# Editing a nanobody against a TrkA domain protein

The target was a TrkA domain protein from Actinocatenispora sera, possibly a single domain of it.

Target sequence: MHTTRTTVLGVGALYDCQTRDGHHLRVVSEHRGARQLILYAASDRHDAPEKLTVRLAADEADQLADLLRSGSLPDRVAALERRLAALASAERHT

Starting nanobody: QVQLQESGGGLVQAGGSLRLSCAASGRTDSIFAMGWFRQAPGKEREFVAAVIVPDGDTYNADSVKGRFTISRDNAKNTVSLQMNSLKPEDTAVYYCAAQSEDIGSRGPDYYWGQGTQVTVSS

Modelled complex:
Amino acid sequence: MHTTRTTVLGVGALYDCQTRDGHHLRVVSEHRGARQLILYAASDRHDAPEKLTVRLAADEADQLADLLRSGSLPDRVAALERRLAALASAERHT
Amino acid sequence: QVQLQESGGGLVQAGGSLRLSCAASGRTDSIFAMGWFRQAPGKEREFVAAVIVPDGDTYNADSVKGRFTISRDNAKNTVSLQMNSLKPEDTAVYYCAAQSEDIGSRGPDYYWGQGTQVTVSS
């Protein structure tokens, strides 16, 4: 995914993302922690293309980020603990 | 190299409307965003609204959402702020602002108008 970051005074950071399938989305990271998620319709030769905007509180954005990850934070921590235990056991055999 | 000229400020009763305009001149082809800030006496300057020039997307501060509408002329060098349902708390000097595209290591340039007074009486 190609991402461009632009800071806009008074608004925050704008992240413009292009997916491999050609979809355009924007994430606006506001100064106080809220985020806007903006999805653009594929029809892009108009002055005002169709879009859907969702504004998320900071904690809602963190929850969405967890849903988008391939594993939950508890599961990822458990996996790291198993890997550390395996490494510690391997060192004892050498 | 961008000059901004505001117009449309004045005195209005609470509940009334005003329309501010800002004309940009000079090297306007590099403008990425235009918008409005305001400053009341004894307060910090605060963001009001902005428009992103390439795509036309607009952003409003929470305090003015639903009451103020920023728009850009088809000529692309003029931005306007329609202010409806005005409150005494909206009393401030309103500044037009423009932001250039990021030009590498220097970052974007910022340009400011002289400000126009808006006074909302109760």
């Amino acid at each position: 995914m190609h991402t461009t970051r632009t800071t806009v005074l008074g608004v925050g950071a704008l992240y413009d993302c292009q997916t491999r399938d050609g979809h355009h989305l924007r994430v606006v990271s506001e100064h106080r922690g809220a985020r806007q998620l903006i999805l653009y319709a594929a029809s892009d030769r108009h002055d005002a293309p169709e879009k859907l905007t969702v504004r998320l509180a900071a904690d809602e954005a963190d929850q969405l980020a967890d849903l988008l990850r391939s594993g939950s934070l508890p599961d990822r921590v458990a996996a790291l603990e198993r890997r550390l235990a395996a490494l510690a056991s391997a060192e004892r055999h050498t | 190299q961008v000059q901004l000229q505001e117009s449309g400020g004045g005195l209005v009763q609470a509940g009334g409307s005003l329309r501010l305009s800002c004309a940009a001149s000079g090297r306007t082809d590099s403008i990425f965003a235009m918008g409005w800030f305001r400053q009341a006496p004894g307060k910090e300057r605060e963001f009001v609204a902005a428009v992103i020039v390439p795509d036309g997307d607009t952003y409003n501060a929470d305090s003015v959402k639903g009451r103020f509408t920023i728009s850009r002329d088809n000529a692309k060098n003029t931005v306007s702020l329609q202010m409806n349902s005005l409150k005494p708390e909206d009393t401030a000097v309103y500044y037009c602002a423009a932001q250039s595209e990021d030009i590498g290591s220097r970052g974007p340039d910022y340009y400011w108008g002289q400000g126009t007074q808006v006074t909302v009486s109760s």

Numbering runs sequentially along each chain, without antibody conventions. All structures and binding outcomes were computed, and none was measured.

The starting design sat across a site made mostly of strands. Its F32, F37, F47, I52, Y110 and W112 covered target residues between T6 and L14, while Q99 hydrogen-bonded to the backbone of target T7 and L9. In CDR2, D55, D57 and Y59 converged on target R26, and framework D62 paired with target R55.

Each mutant was built on and compared with the best design so far, called the reference.

## 1. F32L and A33Y

With F32L and A33Y in CDR1, predicted binding went down. The tyrosine leaned against target V8 and hydrogen-bonded to the backbone of L9, but leucine lost the phenylalanine's hold on target T6 and V8. Either edit could have been responsible.

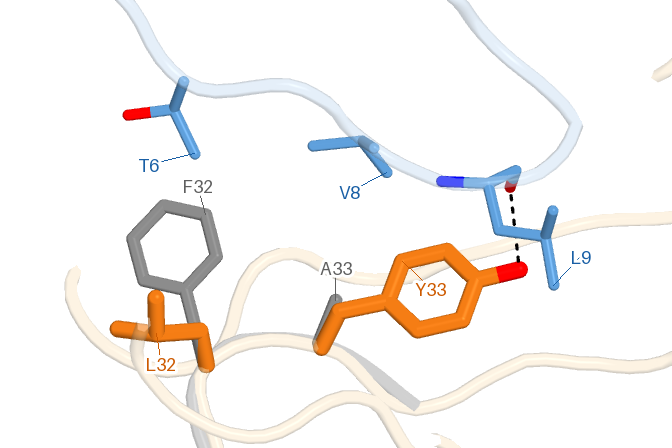
F32L and A33Y beside target T6, V8 and L9, with old side chains gray, new ones orange and target residues blue. Throughout, dashed lines are the polar contacts of just the one model drawn; the text follows the consensus of the predictions, so the two can differ.

## 2. D57E

D57E, in CDR2, was predicted to be indistinguishable from the reference. The longer acid kept the hydrogen bond to target Y40 and the salt bridge to K51, while giving up the bridge to R26. Binder D55 still offered that arginine a partner, which may have cushioned the change.

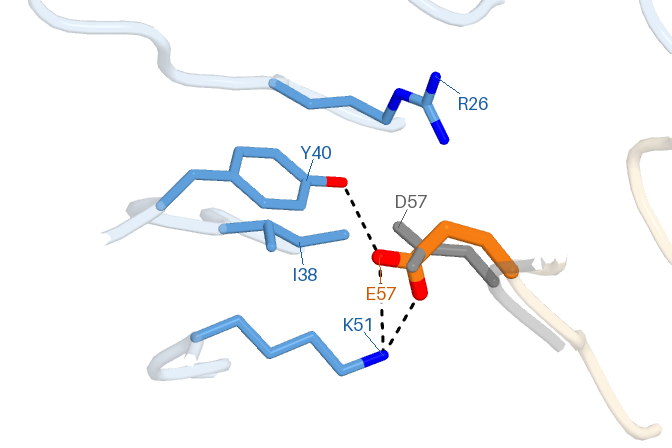
D57E with target R26, I38, Y40 and K51.

## 3. F32L and A50L

In this model, F32L with A50L appeared to leave binding no better or worse. Binder L32 only grazed target T6, whereas L50 in CDR2 reached target V8 and V11, where alanine had hardly touched V11. One edit may have offset the other.

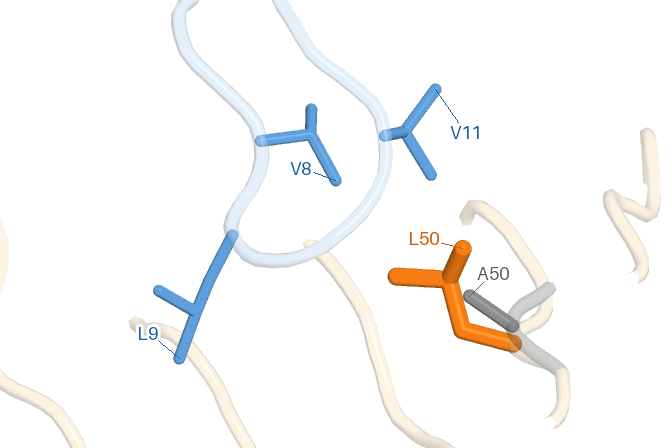
A50L with target V8, L9 and V11.

## 4. A33M and Y59M

The computed outcome of A33M with Y59M was a loss of binding. Binder M33 met target V8 and L9, but F32 left V8. In CDR2, M59 retained target V11 without the tyrosine's contacts to V28 and Q36 or its hydrogen bond to R26. The two effects could not be separated.

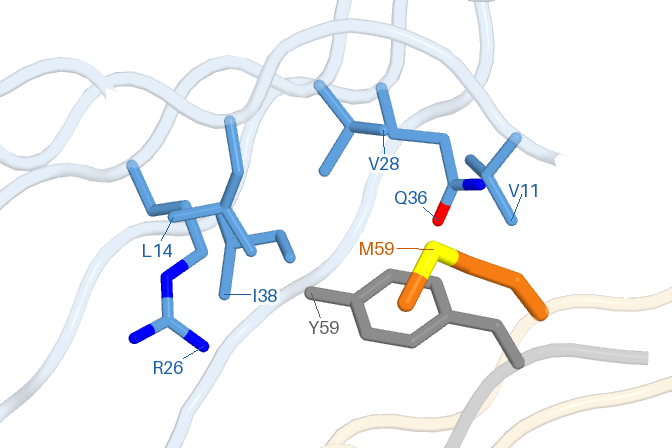
Y59M with target V11, R26, V28 and Q36.

## 5. A33L

Introducing A33L alone brought a steep decline in predicted binding. Leucine pressed against target V8, which alanine had only brushed, but binder F32 lost V8 and Y59 lost its hydrogen bond to target R26. All three larger residues tried at position 33 coincided with position 32 leaving V8, suggesting that these neighbours competed for space.

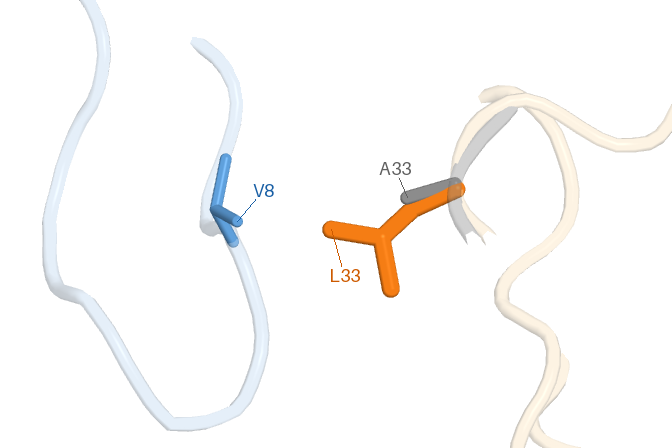
A33L beside target V8.

## 6. D55Y and Y59V

With D55Y and Y59V, predicted binding went up. Binder Y55 traded a salt bridge to target R26 for broad contact with H24, R26, Y40 and P49, plus a backbone hydrogen bond to K51. Aromatic rings suit such flat neighbours. The smaller V59 touched target V11 and E30.

Binder F32 also gained target L14, P54 made a backbone hydrogen bond to R26, and D57 reached I38, although I52 left V8. Both edits were carried forward as the new reference.

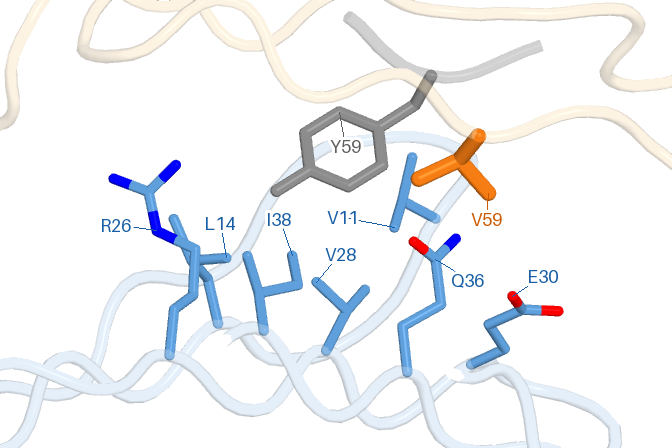
Y59V with target V11, R26, V28, E30 and Q36.

## 7. Y55D and D109T

Y55D with D109T was predicted to bind more loosely than the reference. Aspartate restored the salt bridge to target R26 but surrendered H24 and P49, and binder P54 lost its bond to R26. Position 109, in CDR3, had no lasting target contact in either form, making the missing tyrosine the likelier cause.

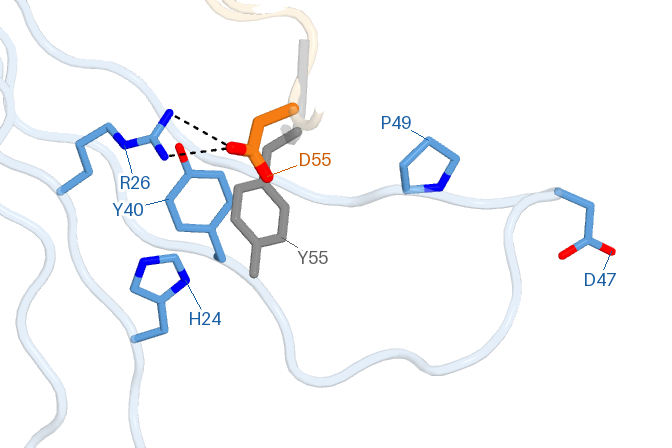
Y55D with target H24, R26, Y40 and P49.

## 8. F32M

In this model, F32M appeared to weaken binding. Methionine kept target T6 and V8 but missed L14, and binder P54 lost its hydrogen bond to target R26. A flexible chain may have supported this arrangement less well than a rigid ring.

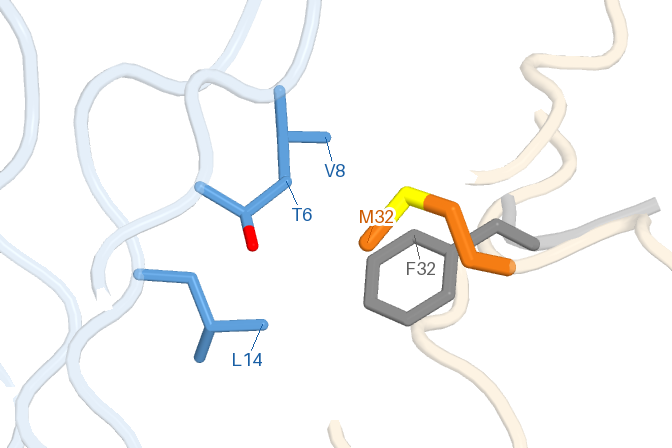
F32M with target T6, V8 and L14.

## 9. D57P

The computed outcome of D57P was a large loss of binding. Proline rested against target V28, Q36 and I38, but could not replace the salt bridges to R26 and K51 or the hydrogen bond to Y40. Binder Y55 also shifted away from target H24. Both the lost charge and proline's backbone constraint probably mattered.

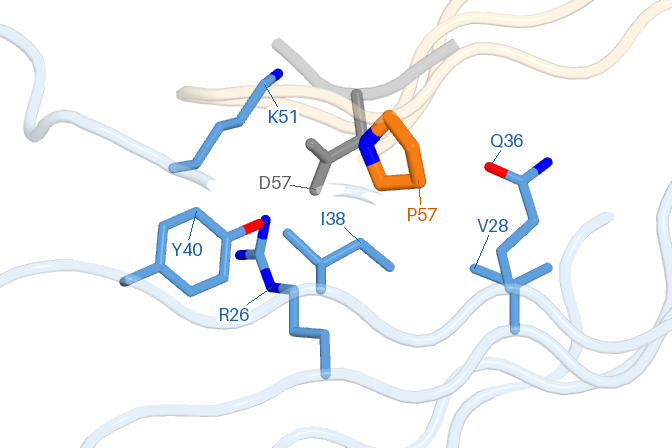
D57P with target R26, V28, Q36, I38, Y40 and K51.

## 10. Y55F

Introducing Y55F brought a sharp fall in predicted binding. Phenylalanine kept target R26 and the backbone bond to K51, yet lost H24, Y40 and P49. Binder F32 and P54 lost contacts too. The tyrosine hydroxyl may have helped position the ring, though no hydrogen bond of its own was seen to explain so large an effect.

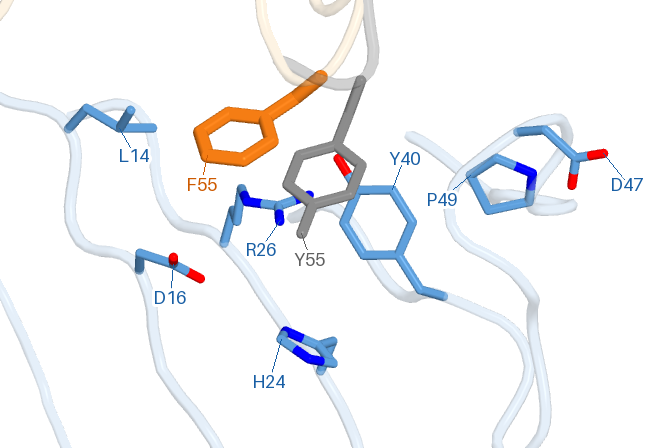
Y55F with target H24, R26, Y40 and P49.

## 11. Y55D and D57S

With Y55D and D57S, predicted binding went down. Binder D55 bridged to target R26 and hydrogen-bonded to Y40, but lacked the tyrosine's reach to H24 and P49. Short, neutral S57 only skimmed target R26, I38 and K51. Each edit removed contacts, so neither could be singled out.

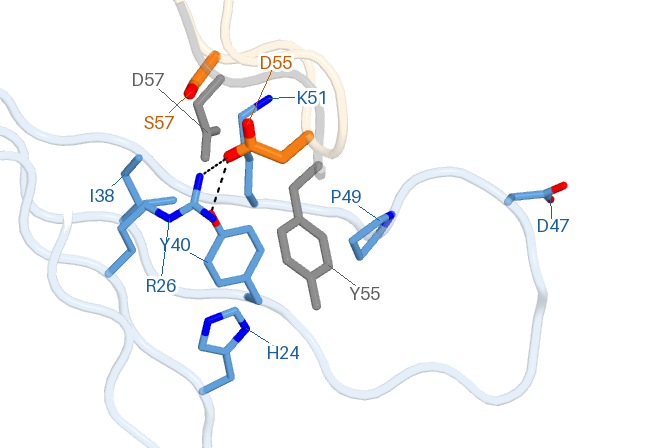
Y55D and D57S with target H24, R26, Y40, P49 and K51.

## 12. F32N

F32N was predicted to bind far more loosely than the reference. Asparagine scarcely reached target T6 and abandoned V8 and L14, while binder P54 again lost its bond to target R26. A small polar amide seemed a poorer match for this nonpolar patch than methionine had been.

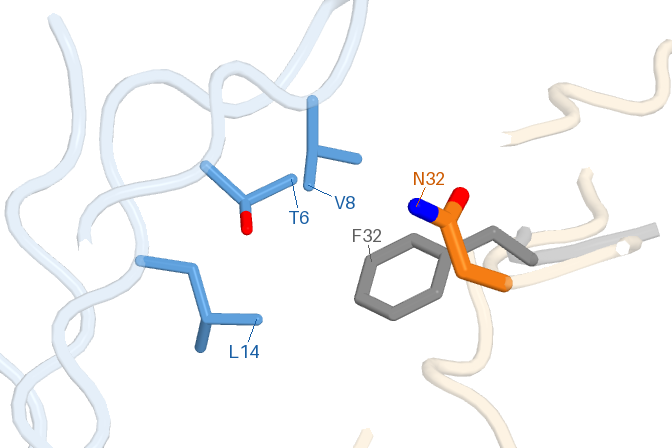
F32N with target T6, V8 and L14.

## 13. P54R

In this model, P54R in CDR2 appeared to leave binding about the same. Arginine preserved proline's backbone hydrogen bond to target R26, and binder I52 replaced F32 against target V8. The long side chain added no contact and may have pointed away from the target's like charge.

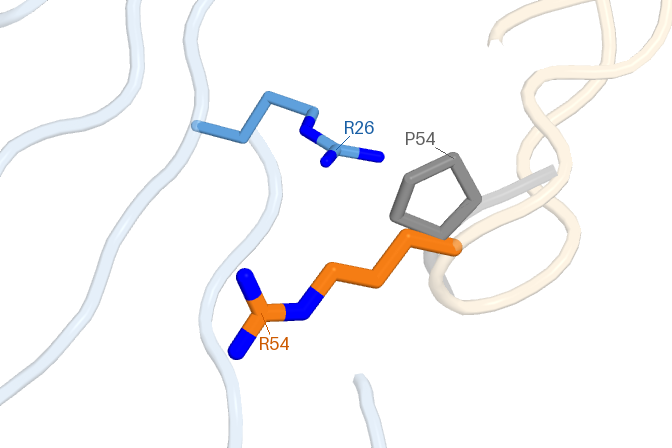
P54R beside target R26.

## 14. G56M

The computed outcome of G56M, also in CDR2, was no real change in binding. Glycine had lain just within reach of target K51, and methionine formed a backbone hydrogen bond to it. The added side chain found no surface to cover, which may explain the indifference.

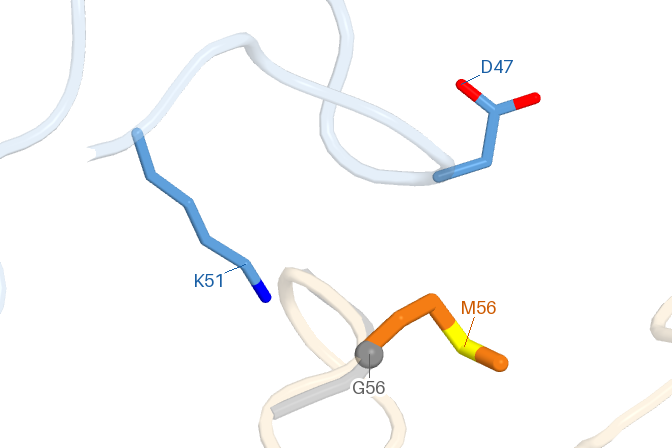
G56M with target D47 and K51.

## 15. I52V and D57E

Introducing I52V with D57E brought a severe decline in predicted binding. The complex could not be modelled reliably, so the new contacts were unknown. Binder I52 had touched target L14, and D57 had bridged R26 and K51. The earlier tolerance of D57E cast suspicion on the shorter valine, but that was in a different reference.

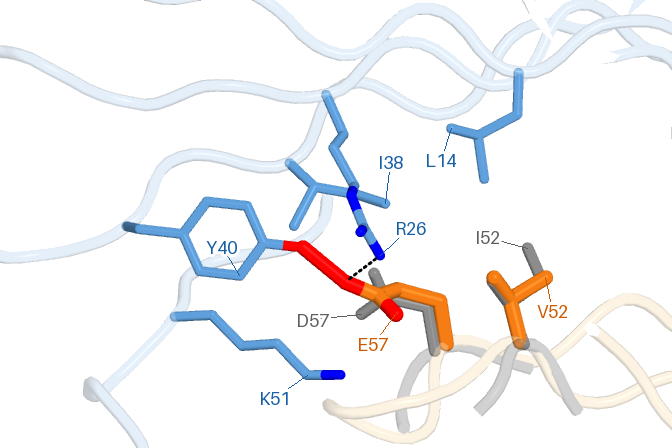
I52V and D57E with target L14, R26, Y40 and K51.

## 16. A50I and Q99W

With A50I and Q99W, predicted binding went down steeply, and no trustworthy arrangement emerged. Binder A50 had only brushed target V11, whereas Q99 in CDR3 had hydrogen-bonded to the backbone of target T7 and L9. A bulky indole would struggle to mimic that amide, although the pair did not isolate it.

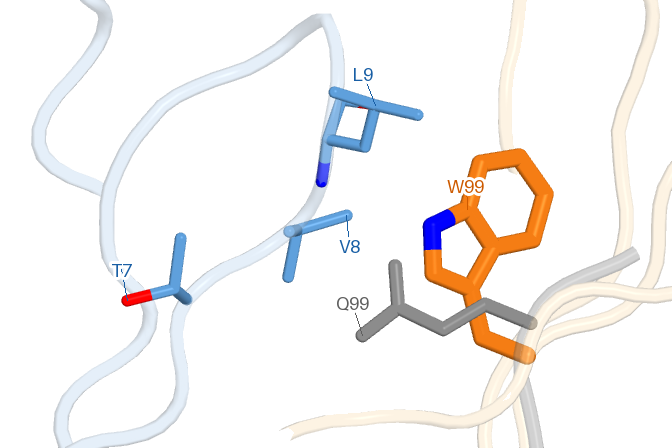
Q99W with target T7, V8 and L9.

## 17. P54D

P54D was predicted to bind more tightly than the reference. A salt bridge to target R26 replaced the backbone hydrogen bond. Binder I52 took over target V8 from F32, but that had also happened with P54R, so the complementary charge was the likelier benefit. P54D was carried forward into the new reference.

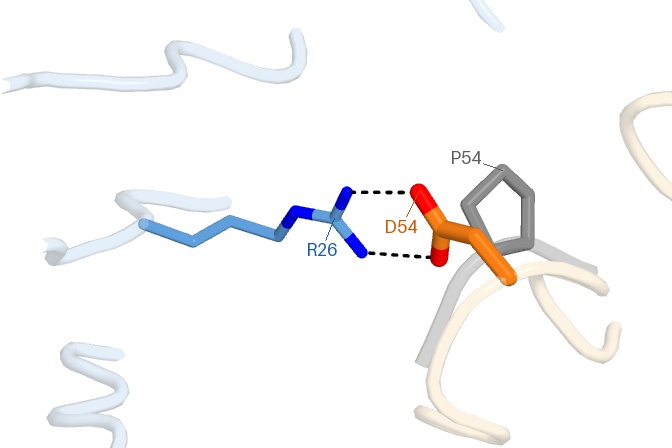
P54D beside target R26.

## 18. I52V and Y55I

In this model, I52V with Y55I appeared to leave binding much worse, with the binder's placement too uncertain to interpret. The edits shortened the side chain covering target V8 and L14 and removed the ring among target H24, R26, Y40 and P49. Either could have unsettled CDR2.

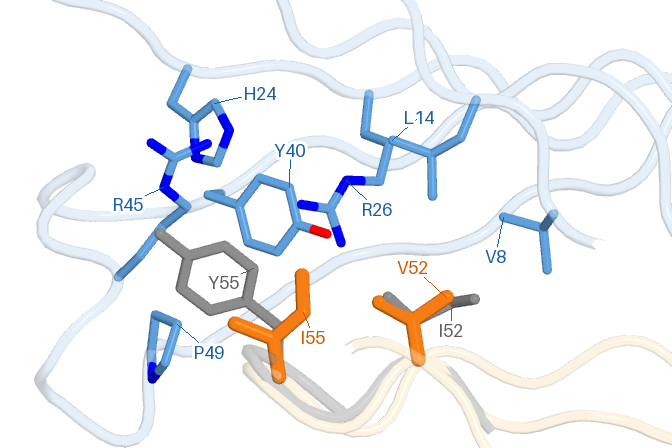
I52V and Y55I with target V8, L14, H24, R26, Y40 and P49.

## 19. A50I and Y110R

The computed outcome of A50I with Y110R was no real change in binding. Binder I50 reached target V8, in place of alanine's faint contact with V11. In CDR3, R110 lay against target L9 as tyrosine had, perhaps using its aliphatic stem. This tolerance of A50I pointed toward Q99W as the problem in mutant 16.

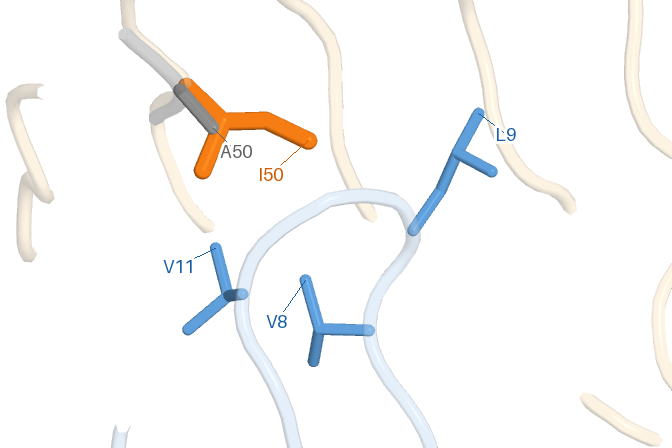
A50I with target V8, L9 and V11.

## The resulting design

The best design overall was mutant 17, carrying P54D, D55Y and Y59V. Its interface was modelled with confidence, and it was predicted to bind far better than the start.

Final sequence: QVQLQESGGGLVQAGGSLRLSCAASGRTDSIFAMGWFRQAPGKEREFVAAVIVDYGDTVNADSVKGRFTISRDNAKNTVSLQMNSLKPEDTAVYYCAAQSEDIGSRGPDYYWGQGTQVTVSS

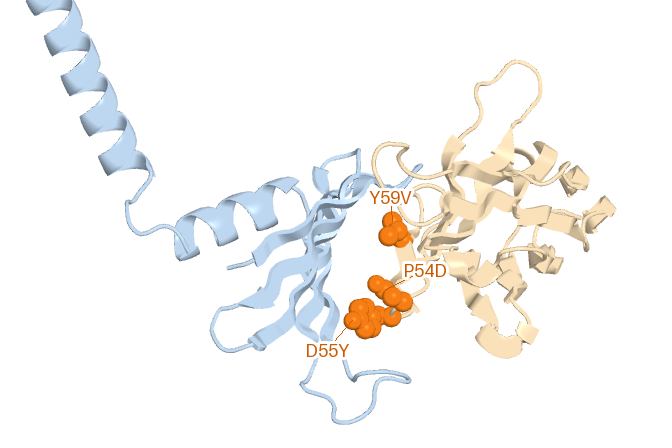
The final complex, with the target pale blue, the binder pale orange and side chains that differ from the start as orange spheres.

## What this target wants

The predictions favored acids at binder positions 54 and 57, both pairing with target R26 and the latter also engaging K51 and Y40. Between them they favored tyrosine at 55, spread across target H24, R26, Y40 and P49. Even phenylalanine was a poor substitute. Valine at 59 accompanied that tyrosine, but its separate contribution was not established.

Along the target stretch from T6 to L14, the predictions favored keeping phenylalanine at binder position 32, isoleucine at 52 and a backbone-bonding glutamine at 99, though the last two were only edited in pairs. Binder F37, F47 and W112 supplied nonpolar cover throughout but went untested, as did D62 opposite target R55.

The changes to avoid were bulk at binder position 33, a small polar residue at 32, proline at 57 and loss of the tyrosine at 55. Positions 50, 56 and 110 seemed more forgiving, but the edits tried there brought no predicted gain.